# Editing an antibody Fv against a Katanobacteria ester cyclase

Target, an ester cyclase from Katanobacteria (possibly one domain of it): MEPEKLKGIIRSYIEAINKNDPRALDGFFAPNLRTHTLPTGYPRGTEGLKTLISTYQKAFTNFKLKVDDIITEGDTVVVLWSATGKHTDDFMGARATGSALSIAGCSVYKISRDGKITDHWNFINQLDVLKQLGVDVEELQRMPAFA

Starting Fv: VH: EVQLQQSGPELVKPGASVKMSCKASGYFILWYDMHWVKQKPGQGLEWIGYINPFYGKIKYNEKFKGKATLTSDKSSSTAYMELSSLTSEDSAVYYCARSSSMNYWGQGTLVTVSA VL: DIVMTQSPATLSVTPGDRVSLSCRASQSVEDTLHWYRQKSHESPRLLIKYAEFRESGIPSRFSGSGSGSDFTLSINSVEPEDVGVYYCQNDYNGIITFGSGTKLEIK

A model of the two together, with the target as the first chain:
Amino acid sequence: MEPEKLKGIIRSYIEAINKNDPRALDGFFAPNLRTHTLPTGYPRGTEGLKTLISTYQKAFTNFKLKVDDIITEGDTVVVLWSATGKHTDDFMGARATGSALSIAGCSVYKISRDGKITDHWNFINQLDVLKQLGVDVEELQRMPAFA
Amino acid sequence: EVQLQQSGPELVKPGASVKMSCKASGYFILWYDMHWVKQKPGQGLEWIGYINPFYGKIKYNEKFKGKATLTSDKSSSTAYMELSSLTSEDSAVYYCARSSSMNYWGQGTLVTVSA
Amino acid sequence: DIVMTQSPATLSVTPGDRVSLSCRASQSVEDTLHWYRQKSHESPRLLIKYAEFRESGIPSRFSGSGSGSDFTLSINSVEPEDVGVYYCQNDYNGIITFGSGTKLEIK
Repeated sequence: MEPEKLKGIIRSYIEAINKNDPRALDGFFAPNLRTHTLPTGYPRGTEGLKTLISTYQKAFTNFKLKVDDIITEGDTVVVLWSATGKHTDDFMGARATGSALSIAGCSVYKISRDGKITDHWNFINQLDVLKQLGVDVEELQRMPAFA
Repeated sequence: EVQLQQSGPELVKPGASVKMSCKASGYFILWYDMHWVKQKPGQGLEWIGYINPFYGKIKYNEKFKGKATLTSDKSSSTAYMELSSLTSEDSAVYYCARSSSMNYWGQGTLVTVSA
Repeated sequence: DIVMTQSPATLSVTPGDRVSLSCRASQSVEDTLHWYRQKSHESPRLLIKYAEFRESGIPSRFSGSGSGSDFTLSINSVEPEDVGVYYCQNDYNGIITFGSGTKLEIK
């Protein structure tokens, strides 16, 4: 598939996320989507990825992803993105703070010949996210849930 | 779909204890605080405390220290509250509510303390 | 503790009216102020979080404003289903306090 078509599919997917409508994501995924970086305890595949997206969208009012760059190689698409929002609900154990979130990350996709996402990785500086949300990193490391 | 299902009504005697449950489904319980709220008949809402199952942190309203005990069981996705040394002042509906903004609530557990 | 004072205690209205409910904190809570509606025999439901942000699924006729110690919940055209008791709640410094409530009635 041509690089520009691959990029177009992923740009459309990112725009669908920004609509804050879980049904807007239907049709982007292959039936057996492989999810490689979901947190422990999340469902695998499409259900798990939608759950992760919903977790961000519910925790951060006005959550927006911005594509900063897109790179392709073969059937692989790499997205450098930034995200903003206001922390208005609990997030991964971090009590809501009302603070602005401004973070960057990287997502990796593989895309099938028929234009469906078959694989997903997501990479983020999780400690920076928790620090922006006021989580005491030393306290987190000493808590029984992490010991 | 997020759901909080609370245990059924309790009729108890003064001086006894009662333990009620709040079973969570449709989300990852470790990522959210569970709050407990008291409402006496015809009256307003009073915050009891919360438990954070991820950090293991528990915080009580000072008014309820020694009265309420909050626990959770990760394997069953259930939060618990025990009320001790019951008096007629403890007769109320008790709610569980998820997260600091309390965006999801259980249906309430009615506790009636009767001599 | 922070005391949350709501006024009026009861508000009797006609469907279609524009109404405002007041919540005053005894000290600044910045924007850590949430609004709930409780219908008869139901659990409370979150309407507005952090003073101004409407929760998902809440009709656009509901809006919130204010910061510091003075907050307002507005309903720009009251509907019969809006009958109930409205509570404000602060979450300043992790101590949670509810207001005494405003009862909204239809005339």

The site centred on a target loop running from Thr88 to Thr97, which presented acidic Asp89 and Asp90 alongside Met92, Gly93 and basic Arg95. Around it lay Lys86 on a strand, Tyr42 on another loop, and a largely nonpolar stretch from Val135 to Phe146. The starting Fv met the central loop chiefly through CDR-H1, CDR-H3 and the VL loops, while CDR-H2 reached towards Met143.

All structures and binding effects described here were computed, and none was measured in a laboratory. Antibody residues are marked VH or VL and numbered sequentially along each chain; unmarked residues belong to the target.

## Round 1: VH Tyr55 to Phe

Changing VH Tyr55 to Phe in CDR-H2 raised predicted affinity over the starting design. The tyrosine had rested against Met143, and the phenylalanine kept that contact while adding Gly93 and Val135. Removing the hydroxyl probably let the ring settle against this nonpolar surface without burying a polar group. Elsewhere, VH Tyr50 came to lie against Arg95, and VH Ser100 gained a hydrogen bond to the Ala96 backbone. This variant became the running best.

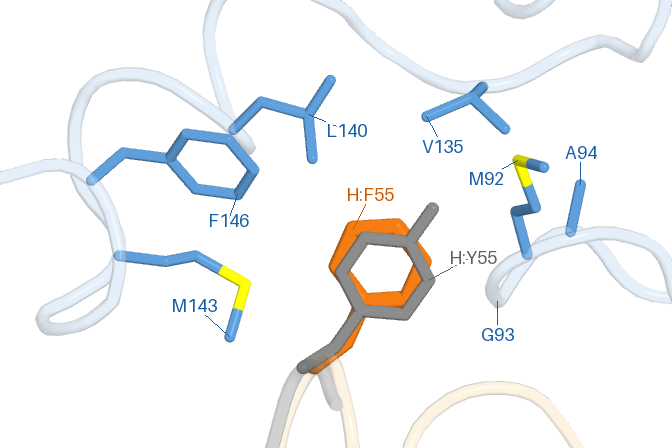
VH Tyr55 to Phe near Gly93, Val135 and Met143, with the old side chain in gray, the new one in orange and target residues in blue. In every panel, a dashed line is a polar contact in that particular model; only those that persist from model to model count as bonds in the text.

## Round 2: VL Lys49 to Tyr

The framework edit VL Lys49 to Tyr was predicted to weaken binding. The lysine had lain along Thr88, hydrogen bonding to it and to the backbone of Lys58. The variant could not be placed reliably on the target, so its contacts were unknown. A rigid ring may have been unable to reach the partners available to a slender, flexible amine. The lysine was retained.

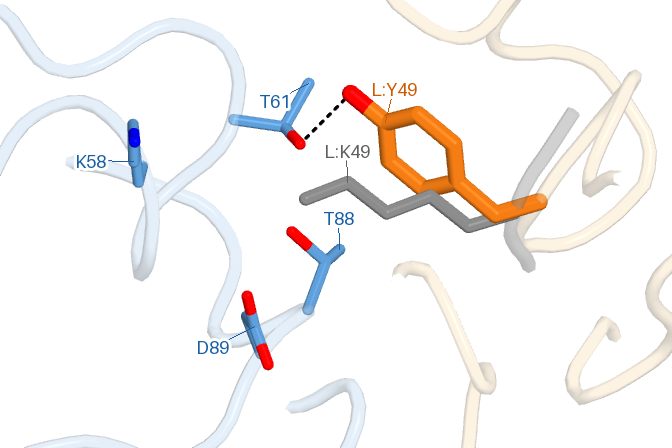
VL Lys49 to Tyr, shown with Lys58, Thr61, Thr88 and Asp89.

## Round 3: VH Phe55 to Ile

With VH Phe55 changed to Ile, the modelled interaction got weaker. The ring had covered Gly93, Val135 and Met143, whereas the isoleucine variant yielded no dependable binding geometry. Both side chains are hydrophobic, which suggested that shape also mattered: a shorter, branched residue might not span the same surface. The running best kept its phenylalanine.

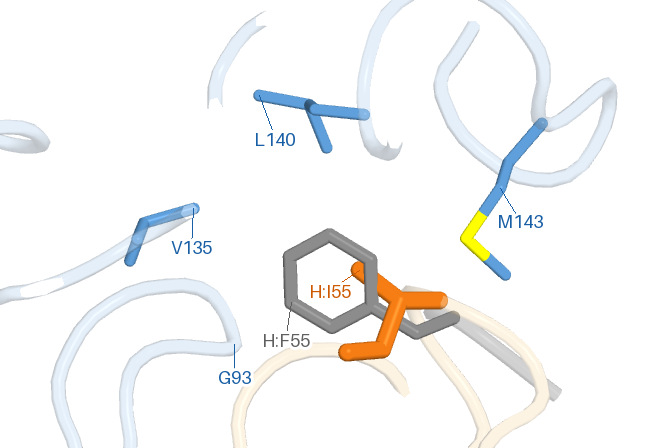
VH Phe55 to Ile beside Gly93, Val135, Leu140 and Met143.

## Round 4: VH Ser101 to Ile

Predicted affinity rose when VH Ser101 in CDR-H3 was changed to Ile. The serine's hydrogen bond to Asp89 gave way to packing against Thr88 and Asp89. VL Tyr50 also picked up Thr97, while VH Ser99 stopped packing against Asp90. Because Asp89 had other polar partners, including VH Arg98 and VH Asn103, filling the space beside it was probably worth more than the lost bond. The edit was carried forward.

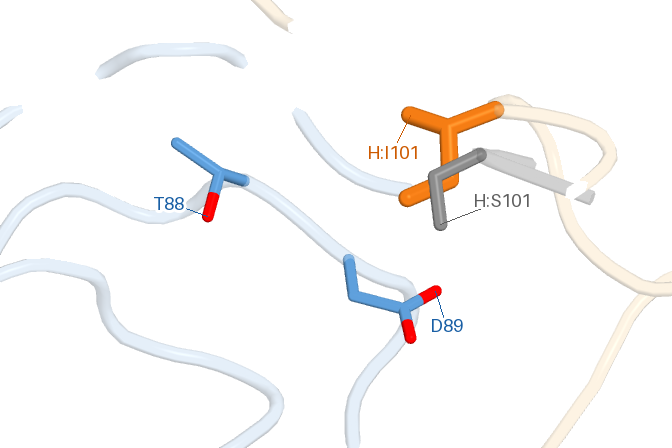
VH Ser101 to Ile next to Thr88 and Asp89.

## Round 5: VL Asp31 to Lys

Reversing a charge in CDR-L1, VL Asp31 to Lys, made predicted affinity fall sharply. The aspartate had formed a salt bridge with Lys86, but the lysine found no lasting partner. VL Tyr50 also lost its contact with Lys86, and several neighbouring contacts shifted. The likely cause was the exchange of an attractive charge pair for two positive groups near each other. The edit was discarded.

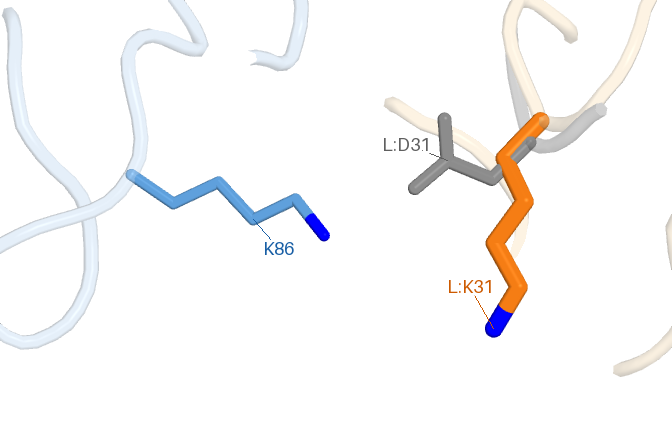
VL Asp31 to Lys, drawn with the target's Lys86.

## Round 6: VH Phe54 to Met

Replacing VH Phe54 with Met in CDR-H2 strengthened the modelled interaction. Old and new side chains alike lay against Gly93, Met143 and Pro144, and the only addition was a contact between VH Trp31 and the target's Thr55. The contacts therefore offered little explanation, although a flexible methionine may have followed the nonpolar surface more closely. The variant took over as the running best.

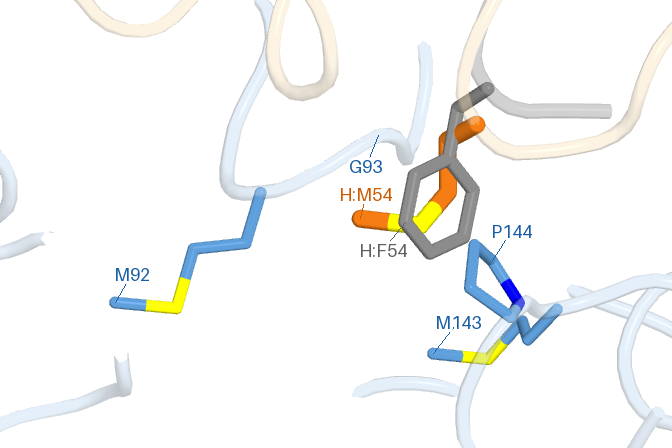
VH Phe54 to Met among Met92, Gly93, Met143 and Pro144.

## Round 7: VH Ser99 to Tyr and VL Asp91 to Lys

Together, VH Ser99 to Tyr and VL Asp91 to Lys were predicted to weaken binding greatly. The CDR-H3 serine had hydrogen bonded to Asp89, and the CDR-L3 aspartate had formed a salt bridge with Arg95. No trustworthy complex emerged for the variant. Tyrosine could have crowded the central loop, and lysine could have repelled Arg95, but their effects could not be separated. Neither edit was kept.

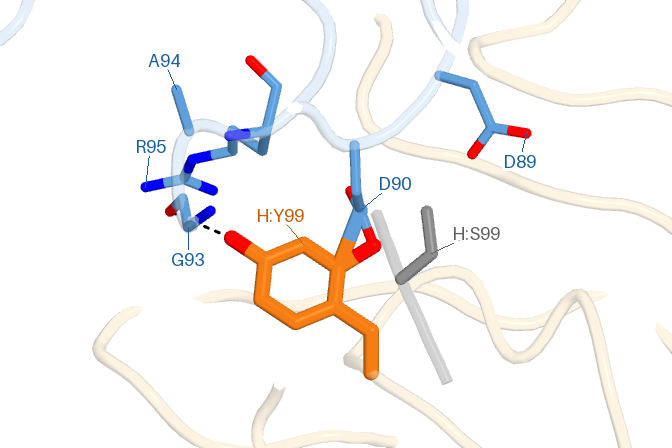
VH Ser99 to Tyr, shown with Asp89, Asp90 and Arg95.

## Round 8: VL Tyr50 to Lys

The modelled interaction became much weaker after VL Tyr50 in CDR-L2 was changed to Lys. The tyrosine had spread across Lys86, Thr88, Ala96 and Gly98, at both ends of the central loop. With lysine there, the position of the Fv was uncertain. The edit presumably removed a broad packing surface, and it may also have brought positive charge too near Lys86. The tyrosine stayed.

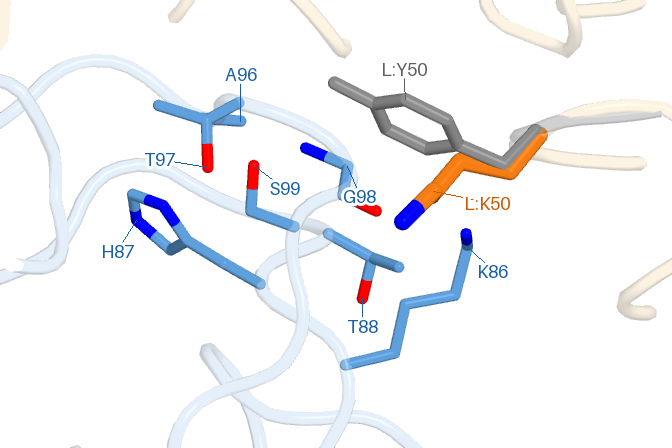
VL Tyr50 to Lys, with the variant overlaid on the earlier design's pose, near Lys86, Thr88, Ala96 and Gly98.

## Round 9: VH Ile101 to Tyr

Changing VH Ile101 to Tyr brought a large fall in predicted affinity. Isoleucine had fitted against Thr88 and Asp89, while the tyrosine variant had no convincing placement. Read alongside the serine result, this suggested a pocket of limited size, underfilled by serine and too small for an aromatic ring. The running best was unchanged.

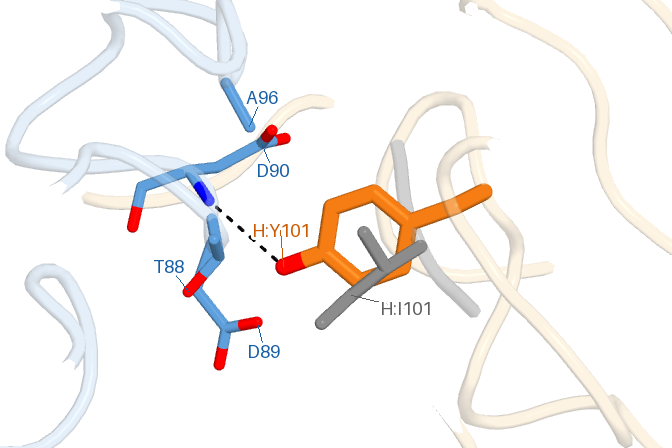
VH Ile101 to Tyr beside Thr88, Asp89, Asp90 and Ala96.

## Round 10: VH Ser100 to Arg

VH Ser100 to Arg, in CDR-H3, was predicted to weaken binding substantially. The serine had hydrogen bonded to Asp90 through both backbone and side chain, and also to the Ala96 backbone. How the variant would sit was left unresolved. Although arginine can pair with aspartate, here it was probably too large and too close to the positive Arg95. The serine was retained.

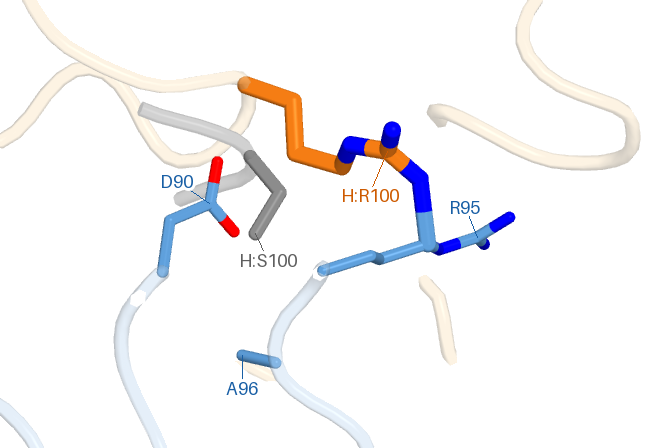
VH Ser100 to Arg, drawn with Asp90, Arg95 and Ala96.

## Round 11: VH Trp31 to Phe and VL Arg54 to Leu

Combining VH Trp31 to Phe with VL Arg54 to Leu raised predicted affinity. In CDR-H1, phenylalanine preserved the tryptophan's packing against Tyr42, Thr55 and Met92, as well as its backbone hydrogen bond with Gly93. In CDR-L2, neither arginine nor leucine made persistent contact with the target. VH Met54 newly reached Phe146. The smaller ring evidently could serve the same patch, but the gain could not be assigned to either edit alone. Both entered the running best.

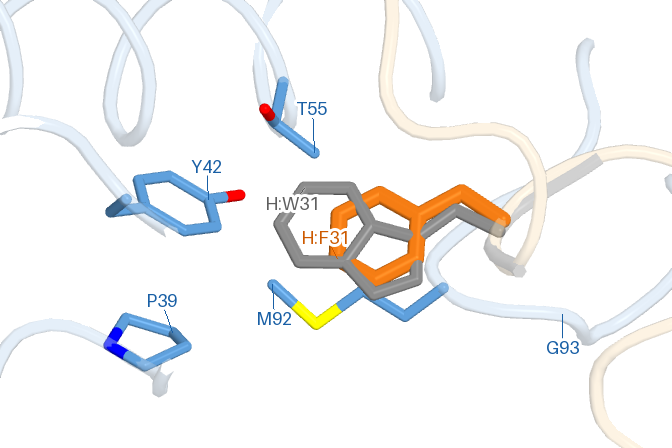
VH Trp31 to Phe among Tyr42, Thr55, Met92 and Gly93.

## Round 12: VH Phe55 to Leu and VL Tyr50 to Gln

Predicted affinity fell steeply with VH Phe55 to Leu and VL Tyr50 to Gln. The phenylalanine had contacted Gly93, Val135, Glu139 and Met143, and the tyrosine had covered Lys86, Thr88 and Ala96 to Gly98. The variant gave no reliable complex. Losing the rings plausibly reduced packing on both sides of the interface, in keeping with earlier single edits at these positions, though each edit's share was unknown. Both were dropped.

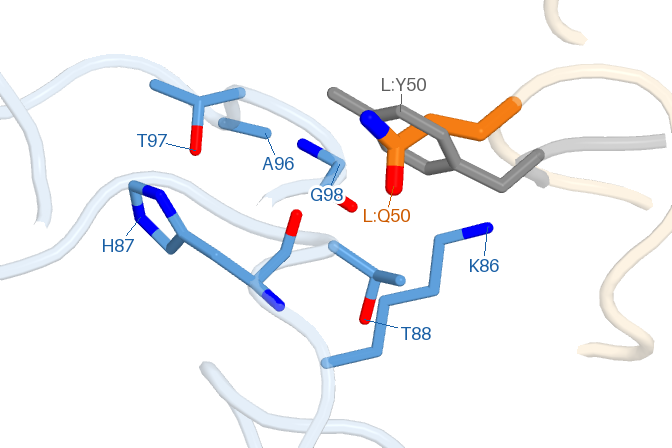
VL Tyr50 to Gln, shown with Lys86, Thr88, Ala96, Thr97 and Gly98.

## Round 13: VH Asp33 to Thr

The CDR-H1 edit VH Asp33 to Thr was predicted to strengthen binding. The aspartate had formed a salt bridge with Arg95 but sat close to the similarly charged Asp90. Threonine gave up the bridge, kept the packing on Arg95 and the backbone hydrogen bond to Asp90, and added a side-chain bond to Asp90. Turning repulsion into a hydrogen bond probably outweighed the loss.

Elsewhere, VH Ser99 bonded to Asp90, VH Ser100 switched from the Ala96 backbone to Arg95, and VH Lys57 formed a salt bridge with Glu139. The edit was adopted.

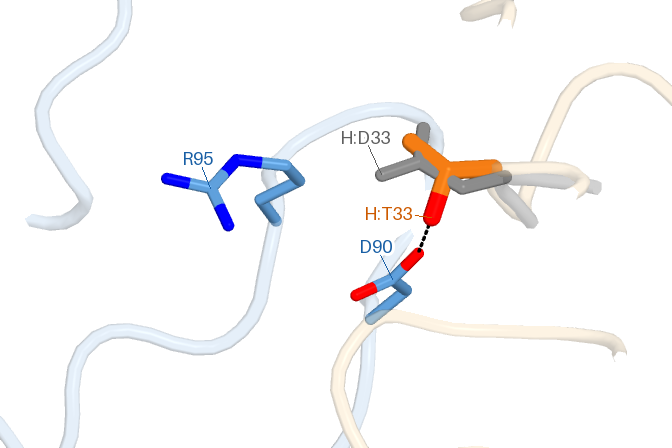
VH Asp33 to Thr next to Asp90 and Arg95.

## Round 14: VH Phe55 to Lys

Changing VH Phe55 to Lys weakened the modelled interaction. Lysine still lay against Glu139 and Met143 but lost Gly93 and Val135, and it formed no salt bridge with the glutamate. The VH Lys57 bridge to Glu139 also disappeared, as did the contact of VH Phe31 with Tyr42 and a hydrogen bond from VL Tyr50 to the Gly98 backbone. Despite the nearby acid, this position appeared to prefer a flat nonpolar face. The edit was not kept.

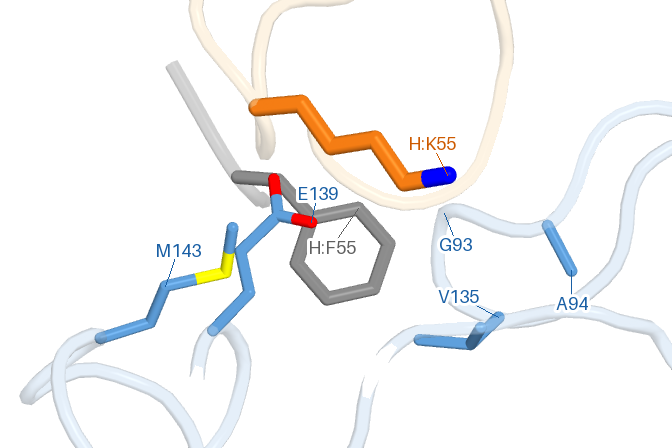
VH Phe55 to Lys near Gly93, Val135, Glu139 and Met143.

## The overall best design

The best design came from round 13. It carried VH Phe31, Thr33, Met54, Phe55 and Ile101, together with VL Leu54. Its predicted affinity was far higher than that of the starting Fv, and its interface was modelled with confidence.

Final Fv: VH: EVQLQQSGPELVKPGASVKMSCKASGYFILFYTMHWVKQKPGQGLEWIGYINPMFGKIKYNEKFKGKATLTSDKSSSTAYMELSSLTSEDSAVYYCARSSIMNYWGQGTLVTVSA VL: DIVMTQSPATLSVTPGDRVSLSCRASQSVEDTLHWYRQKSHESPRLLIKYAEFLESGIPSRFSGSGSGSDFTLSINSVEPEDVGVYYCQNDYNGIITFGSGTKLEIK

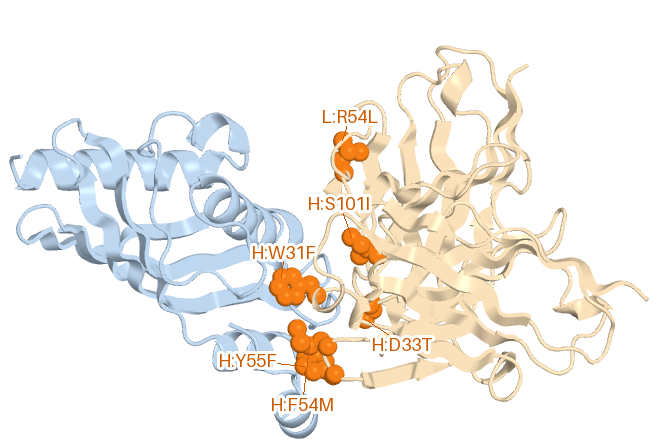
The whole final complex, with the target in pale blue, the Fv in pale orange and side chains that differ from the start as orange spheres.

## What the predictions favored for this target

At the central loop, the predictions favored small, neutral hydrogen-bonding side chains facing Asp90, as in VH Thr33, VH Ser99 and VH Ser100. A medium-sized hydrophobic residue at VH 101 suited Thr88 and Asp89. Complementary charges surrounded this core: VH Arg98 with Asp89, VL Asp31 with Lys86, VL Asp91 with Arg95 and VH Lys57 with Glu139. Of these, only VL Asp31 was tested alone.

On the flanks, the preferred residues were VH Met54 and VH Phe55 against the surface around Gly93 and Met143, VL Tyr50 across the ends of the loop, and VL Lys49 beside Thr88. A ring at VH 31 covered Tyr42 and Met92 throughout.

The predictions argued against bulky residues at VH 100 and VH 101, an acid beside Asp90, positive charge near Lys86, and non-aromatic replacements at VH 55 or VL 50. A nearby opposite charge on the target was not enough to justify a charged side chain, as arginine at VH 100 and lysine at VH 55 both lowered predicted affinity.